A binder for this PqqD family protein has to cover a mixed surface: helices that display methionine, phenylalanine and valine beside charged side chains, and an adjoining proline-containing loop. The chemical problem is to bury the nonpolar groups while leaving the polar ones with partners or water. All structures and binding outcomes here are predictions from modeled interfaces, not measurements.

Target sequence: MSKVVDITDKLNFEESPKLVIRGELYTVNDSAEAMLKMMAYFDDQPTAKTVVEVYEILFSEEDRNRINALKLNFQDLTTIIKAAMDLVRGADDDEESPS

Starting binder sequence: DEDAEEEKLIEIAFEAIENFIEYLREQVEENVEDEEKKEKIMEEVDELEEEMEEKKEELYKIKGSSPFYILRTALALRIDLFFIFLEVLSA

Here is the predicted structure of the unmutated complex.
Amino acid sequence: MSKVVDITDKLNFEESPKLVIRGELYTVNDSAEAMLKMMAYFDDQPTAKTVVEVYEILFSEEDRNRINALKLNFQDLTTIIKAAMDLVRGADDDEESPS
Amino acid sequence: DEDAEEEKLIEIAFEAIENFIEYLREQVEENVEDEEKKEKIMEEVDELEEEMEEKKEELYKIKGSSPFYILRTALALRIDLFFIFLEVLSA
């Protein structure tokens, strides 16, 4: 009999932060990969295109489709992006890596 | 060795922030017409630059910070600068 071990309970999962818009939940990508991507894009001189790229990093394609369906203006979209980035910044402030 | 790698990472992460600040000042000067708003945004940039210098010096003094802590610290500053950039686009 092959040995199978479930280690799920031994891992420290932190759920990604979420935004609520009109009662619906949208998950903000606060992964290490997302952090690295944003650092790479912030090395460039940002433009309006950079806003789109950050939006694509912060939200999954499924969630972006749902947000885009709201037909929000640019100011509303930047408000969502700011809220999402605040969640990424706040979640990161709670984590301190030992050395 | 770890100390040399740590200092290199700090320099790389913060050089990008310094370049972003310079770029942002140029964008404010070129694209914000309202002098009162321009002055307010420049004050916000000045405050973030001061915060950046303080965090950079703190990281050098502490020694032994993990690479992830250094990157996370730099990212938080970039997020603040990006918020100012969004403010310029909305101006």

The 91-residue minibinder meets the target through its helices 1 and 3. Each trial modifies the parent sequence, meaning the best design so far.

## Trial 1

Under Tyr23Lys and Phe85Gln, the interface is predicted to weaken. In the parent, Tyr23 (helix 1) lies against target loop residues Gln45 and Pro46, hydrogen-bonding to the Pro46 backbone, while Phe85 (helix 3) covers target Pro46 and Thr47. The variant has no reliable placement. Losing both rings, which suit proline's nonpolar surface, may be responsible.

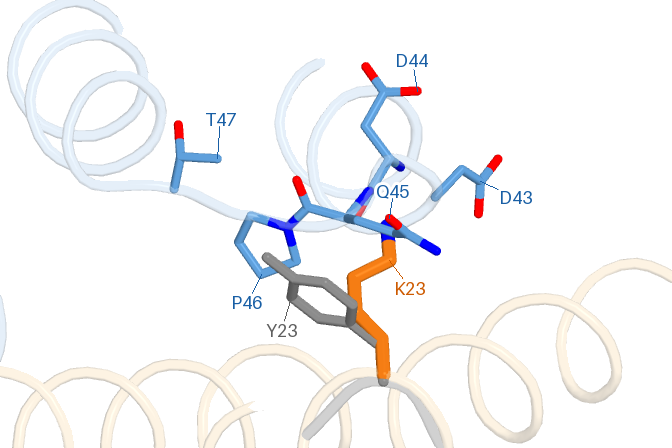
Tyr23Lys overlaid on the earlier design's pose near target Gln45, Pro46 and Thr47, with the old side chain gray, the new one orange and target residues blue. Dashes in these pictures mark polar contacts in a single prediction; the text counts only contacts that most of the models share.

## Trial 2

With Tyr23Phe and Phe82Met, predicted affinity moves downward. The first replacement removes a hydroxyl beside the target loop. The second puts a flexible chain in place of a helix 3 ring seated among target Phe42, Val51, Val54 and Met85. The complex is too uncertain to apportion the loss.

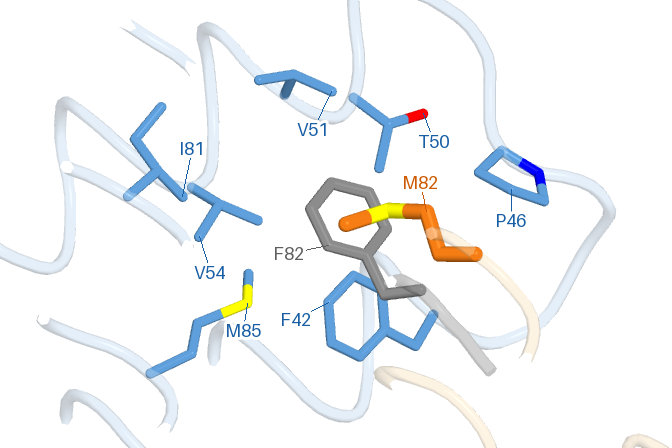
Phe82Met beside target Phe42, Val51, Val54 and Met85.

## Trial 3

The Phe82Asn variant should bind less tightly than the parent sequence. No dependable pose emerges, but this lone replacement shows that the position matters. A small polar amide probably cannot fill the hydrophobic pocket or recover the cost of shedding water there.

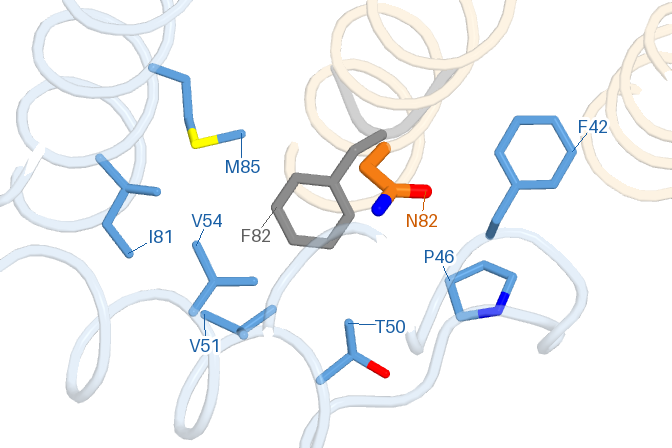
Phe82Asn beside target Phe42, Val51, Val54 and Met85.

## Trial 4

With Phe83Tyr and Phe85Asn, both in helix 3, the binder is expected to hold the target less firmly. Phe83, which rests against target Lys82, Met85 and Asp86, acquires a hydroxyl, while position 85 loses its ring over the loop. The variant's placement is unresolved, and either change could be responsible.

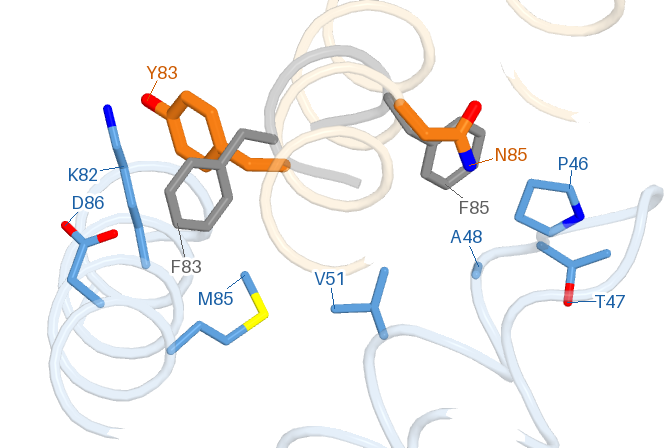
Phe83Tyr and Phe85Asn near target Pro46, Thr47, Lys82, Met85 and Asp86.

## Trial 5

For Leu75Phe with Ile79Val, the prediction is better binding. In helix 3, Phe75 keeps the leucine's contacts with target Met35, Met39 and Phe42 and also reaches Met38 and Arg89. The smaller Val79 still meets target Met85 and Arg89. A broad ring plausibly suits the pliable methionines, although its effect is not isolated. Both replacements are carried forward.

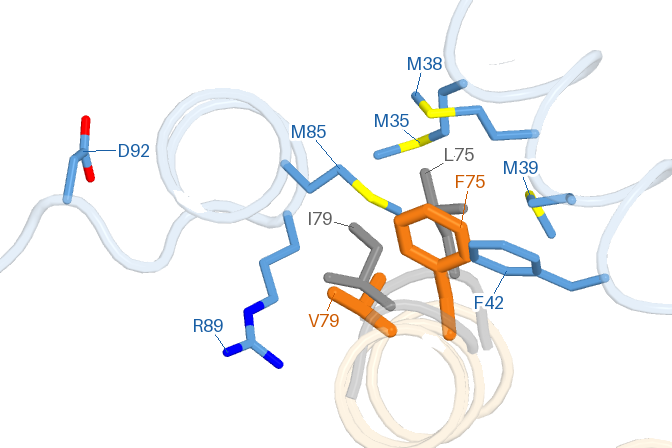
Leu75Phe and Ile79Val near target Met35, Met38, Met39, Phe42, Met85 and Arg89.

## Trial 6

Phe20Ile, Phe75Leu and Leu86Phe together are predicted to be far worse. They remove a helix 1 ring beside target Pro46, withdraw the ring from the methionines, and enlarge a helix 3 side chain lying among target Val51, Thr78 and Lys82. Lost coverage and crowding are both possible, but no trustworthy pose distinguishes them.

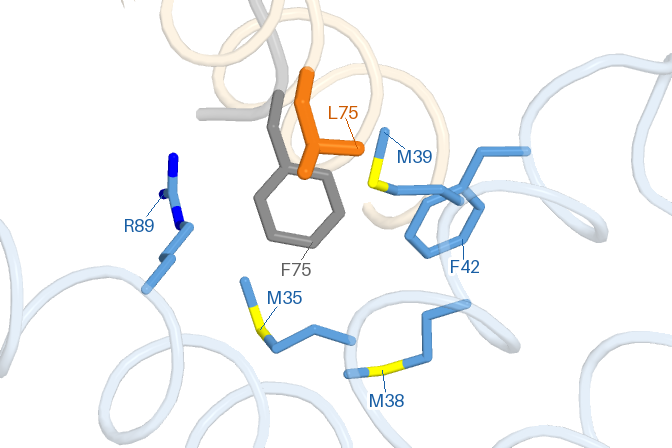
Phe75Leu beside target Met35, Met38, Met39, Phe42 and Arg89.

## Trial 7

Under Tyr23Ala, the modeled interface becomes neither stronger nor weaker. Alanine touches only target Gln45, while binder Gln27 takes up hydrogen bonding to the Pro46 backbone, which may compensate. The tyrosine appears dispensable here, though the parent retains it.

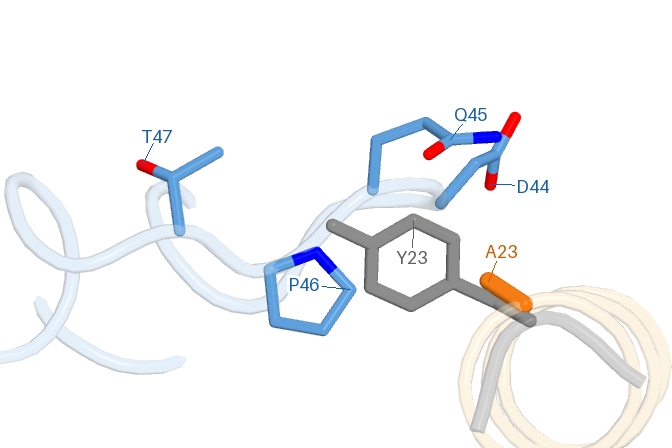
Tyr23Ala beside target Gln45 and Pro46.

## Trial 8

With Val79Ser and Leu86Ala, computed affinity moves downward. Ser79 keeps target Arg89 but loses Met85, and Ala86 keeps target Thr78 but loses Val51 and Lys82. Binder Phe82 trades target Met85 for Pro46 and Thr50, and binder Phe83 reaches target Ile81. These adjustments apparently cannot replace the missing aliphatic bulk.

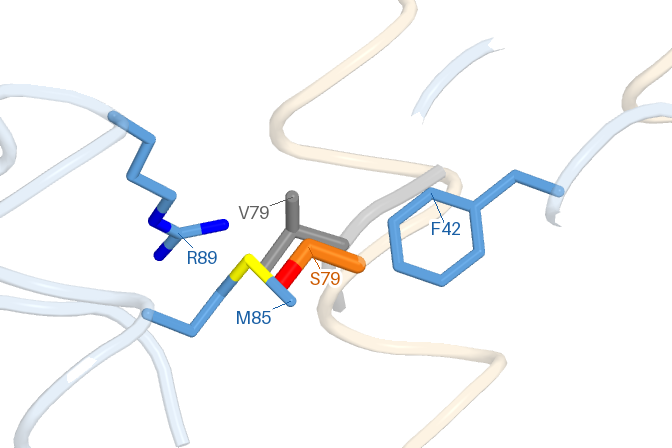
Val79Ser beside target Phe42, Met85 and Arg89.

## Trial 9

The Gln27Glu variant should bind about as well as the parent sequence. Neither side chain makes a lasting target contact from this helix 1 position, so the added charge probably faces water. The parent is unchanged.

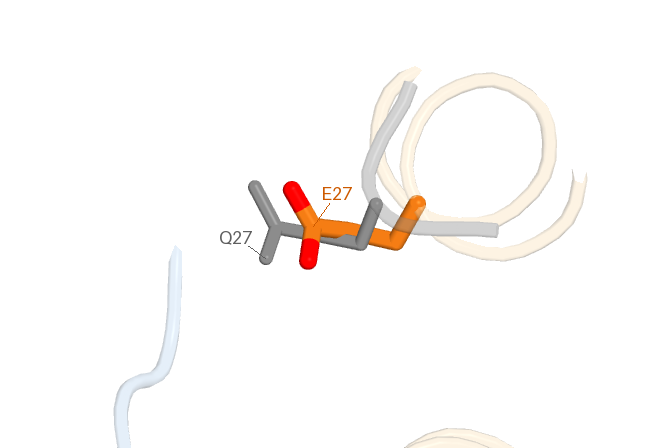
Gln27Glu, with no target residue close enough to be drawn.

## Trial 10

With Val79Ile, Phe85Trp and Ser90Tyr, the binder is expected to hold the target less firmly. All enlarge helix 3 side chains: position 79 by target Met85, position 85 over the loop, and position 90, which only grazes target Phe74. Crowding is conceivable, but the variant cannot be placed reliably.

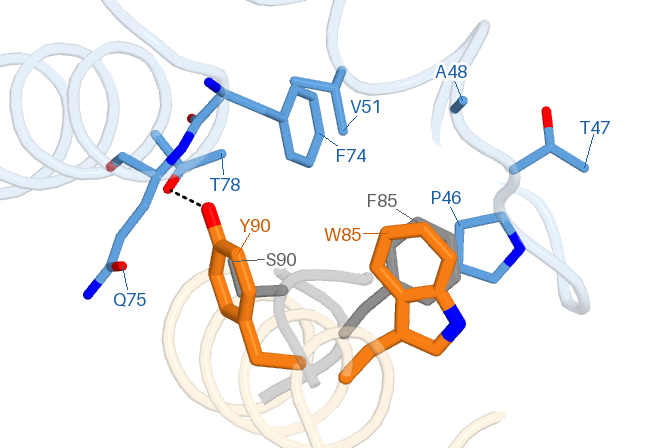
Phe85Trp and Ser90Tyr near target Pro46, Thr47, Phe74, Gln75 and Thr78.

## Trial 11

For Gln27Glu, Phe83Ser and Ser90Asn, the prediction is better binding. Asn90 lies against target Phe74 and Gln75 and hydrogen-bonds to Thr78, suggesting that an amide suits this partly polar edge. Ser83 retains only target Lys82, and Glu27 remains out of contact. Binder Phe82 extends to target Pro46 and Thr50; at target Arg89, binder Asp80 gains packing while Ala76 loses a backbone hydrogen bond. Since Gln27Glu alone made no clear difference, the gain probably involves the other replacements. All three are kept.

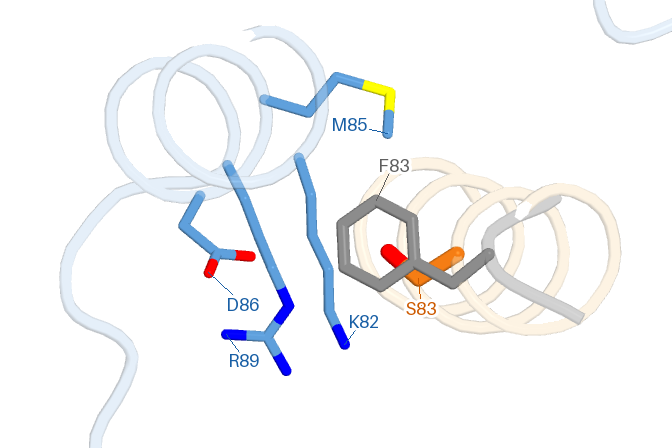
Phe83Ser beside target Lys82, Met85 and Asp86.

## Trial 12

Asn19Lys, Tyr23Gln and Arg72Phe together are predicted to be far worse. In helix 1, positions 19 and 23 both lose target Asp44, and Gln23 stops covering Pro46 but keeps the hydrogen bond. In helix 3, Phe72 meets target Met35 but cannot supply the arginine's hydrogen bonds to the Val88 and Arg89 backbone. Binder Asp80 loses packing with target Arg89 and approaches the like-charged Asp86. Lost polar pairing and repulsion may both contribute.

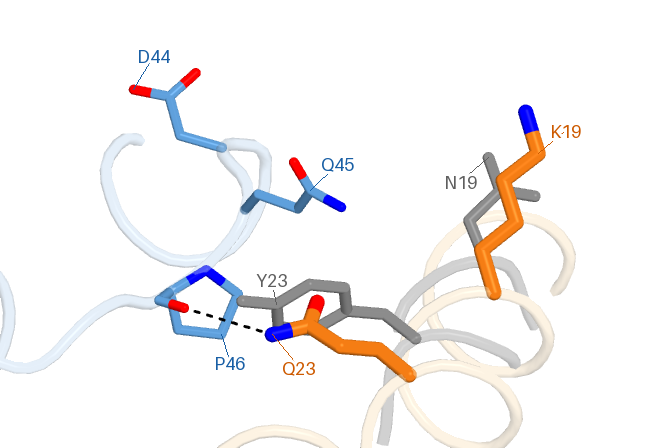
Tyr23Gln and Asn19Lys near target Asp44, Gln45 and Pro46.

## Trial 13

Under Ala76Lys, Phe82His and Leu86Phe, all in helix 3, the interface is predicted to weaken. His82 retains target Phe42 and Pro46 but loses Thr50, Val51, Val54 and Met85. Phe86 exchanges target Thr78 for Met85, and Lys76 still adjoins target Arg89, now with a like charge. Binder Glu87 gains a salt bridge to target Lys82. Poorer pocket filling is a likely contributor, consistent with Phe82Asn.

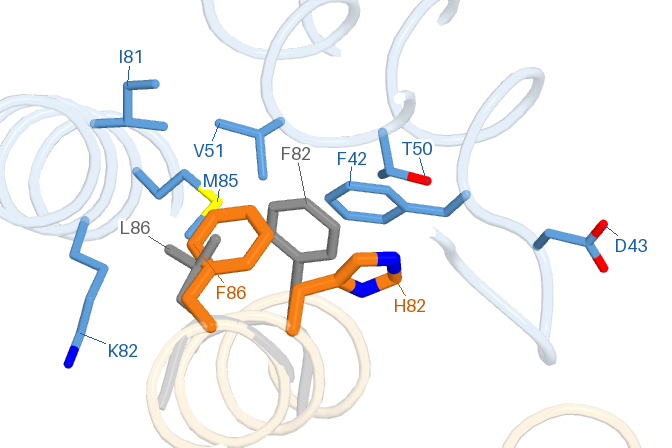
Phe82His and Leu86Phe near target Phe42, Val51, Lys82 and Met85.

## Trial 14

With Phe68Asp and Arg78Gln, both in helix 3, predicted affinity moves upward. Position 68 makes no steady contact in either form. Gln78 lies against target Met39 and Phe42 without the arginine's hydrogen bonds to their backbone. Binder Phe75 loses target Phe42, and binder Asp80 loses packing with target Arg89. The contacts do not explain the gain. Both replacements enter the parent sequence.

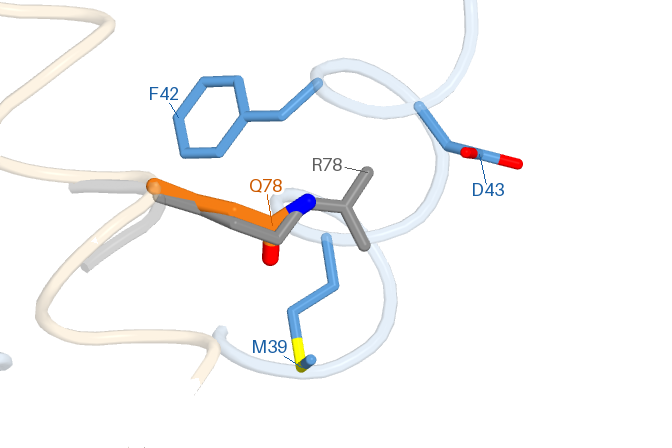
Arg78Gln beside target Met39, Phe42 and Asp43.

## Trial 15

The variant with Ala16Asn, Arg72Lys and Phe85Glu should bind far less tightly than the parent sequence. Asn16 (helix 1) still touches target Asp43, and Lys72 still touches target Met35. Glu85, however, loses target Thr47 and scarcely reaches Pro46, while binder Asp80 nears target Asp86. A carboxylate is probably poor cover for the loop, though its effect is not isolated.

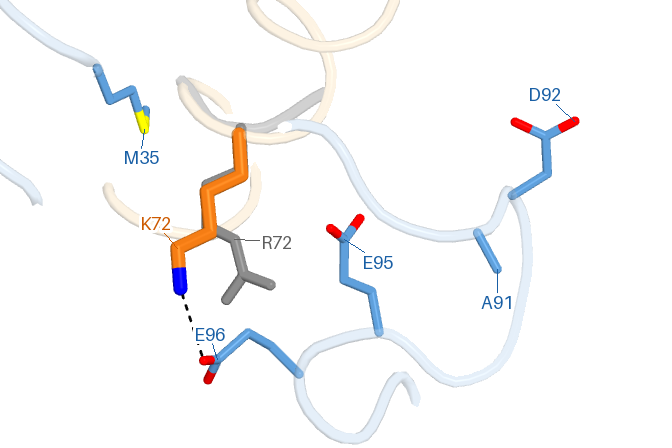
Arg72Lys near target Met35 and Asp92.

## Trial 16

With Asn19Arg, Met42Leu and Glu87Asp, the binder is expected to hold the target more firmly. Positions 19 and 87 (helix 3) previously lacked steady partners; now Arg19 forms a salt bridge with target Asp43, and Asp87 with target Lys82. Binder Leu86 also gains contact with that lysine, while position 42 (helix 2) stays clear of the target. Complementary charges around the hydrophobic center plausibly explain the gain. All three replacements are carried forward.

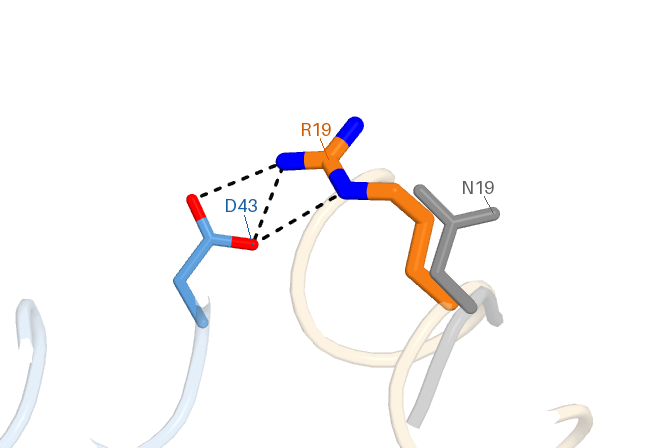
Asn19Arg beside target Asp43.

## Trial 17

For Ala76Ser, the prediction is better binding. The alanine only brushes target Arg89, whereas Ser76 hydrogen-bonds to it through the binder backbone. Binder Gln78 also gains a hydrogen bond to the target Met39 backbone. The benefit may come from a subtle reseating of helix 3 rather than from the hydroxyl directly. Ser76 is kept.

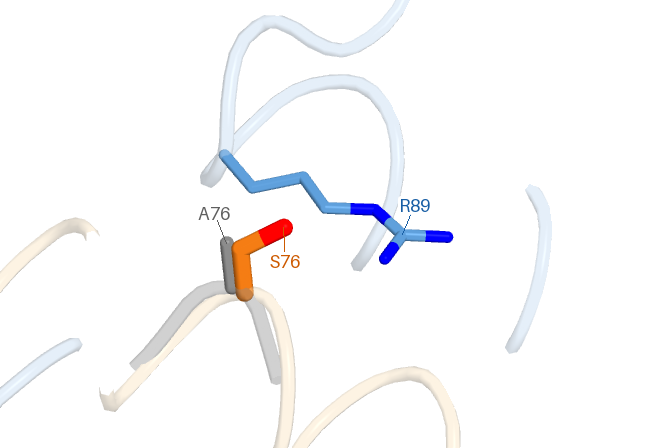
Ala76Ser beside target Arg89.

## Trial 18

Phe20Met, Tyr23Met and Leu86Ser together are predicted to be far worse. Met20 keeps target Phe42 but loses Pro46, and Met23 touches the loop without hydrogen-bonding to it. Ser86 hydrogen-bonds to target Lys82 but loses Val51. Binder Phe82 loses target Pro46 and Thr50, and binder Gln78 loses its hydrogen bond. The new polar contact apparently cannot offset this widespread loosening.

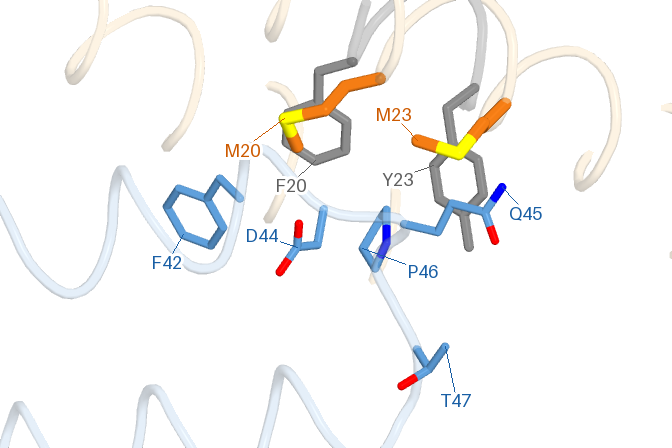
Tyr23Met and Phe20Met near target Phe42, Gln45 and Pro46.

## Trial 19

Under Ala16Ile, Val79Ala and Leu86Gly, the interface is predicted to become much weaker. Position 16 grows beside target Asp43, while positions 79 and 86 surrender side-chain bulk that covered target Met85 and Val51. Glycine may also destabilize helix 3. With no credible pose, these explanations remain tentative.

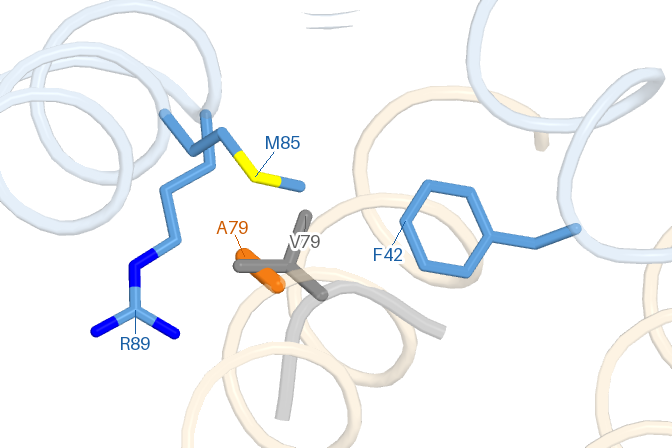
Val79Ala beside target Phe42, Met85 and Arg89.

## The final design and the target's preferences

The best design is the Trial 17 variant, which has a confidently modeled interface and is predicted to bind far better than the start.

Final binder sequence: DEDAEEEKLIEIAFEAIERFIEYLREEVEENVEDEEKKEKILEEVDELEEEMEEKKEELYKIKGSSPDYILRTAFSLQVDLFSIFLDVLNA

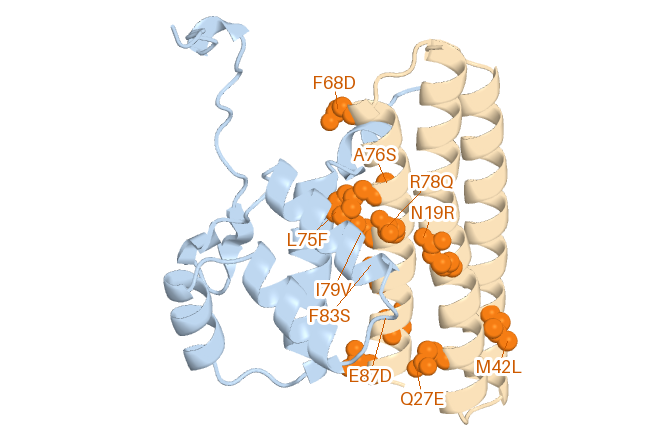
The final complex, with the target pale blue, the binder pale orange and side chains that differ from the start as orange spheres.

The predictions favor a hydrophobic center on binder helix 3: Phe82 in the pocket around target Phe42 and Val51, Phe75 against the methionines, and medium aliphatic side chains at 79 and 86. Binder Phe20 and Phe85 cover the target's Pro46 loop, whereas Tyr23 can give way to alanine. At the margins, they favor binder Arg19 opposite target Asp43, Asp87 opposite target Lys82, Asn90 by target Thr78, and serine at 76. Binder Asp80 pairs with target Arg89, and positions 78 and 83 accept glutamine and serine.

Asn82 is disfavored on its own. The other cautions come from combined replacements: avoid shrinking Val79 further, making Leu86 smaller or aromatic, exchanging Phe20 or Arg72, and putting polar side chains or tryptophan in place of Phe85.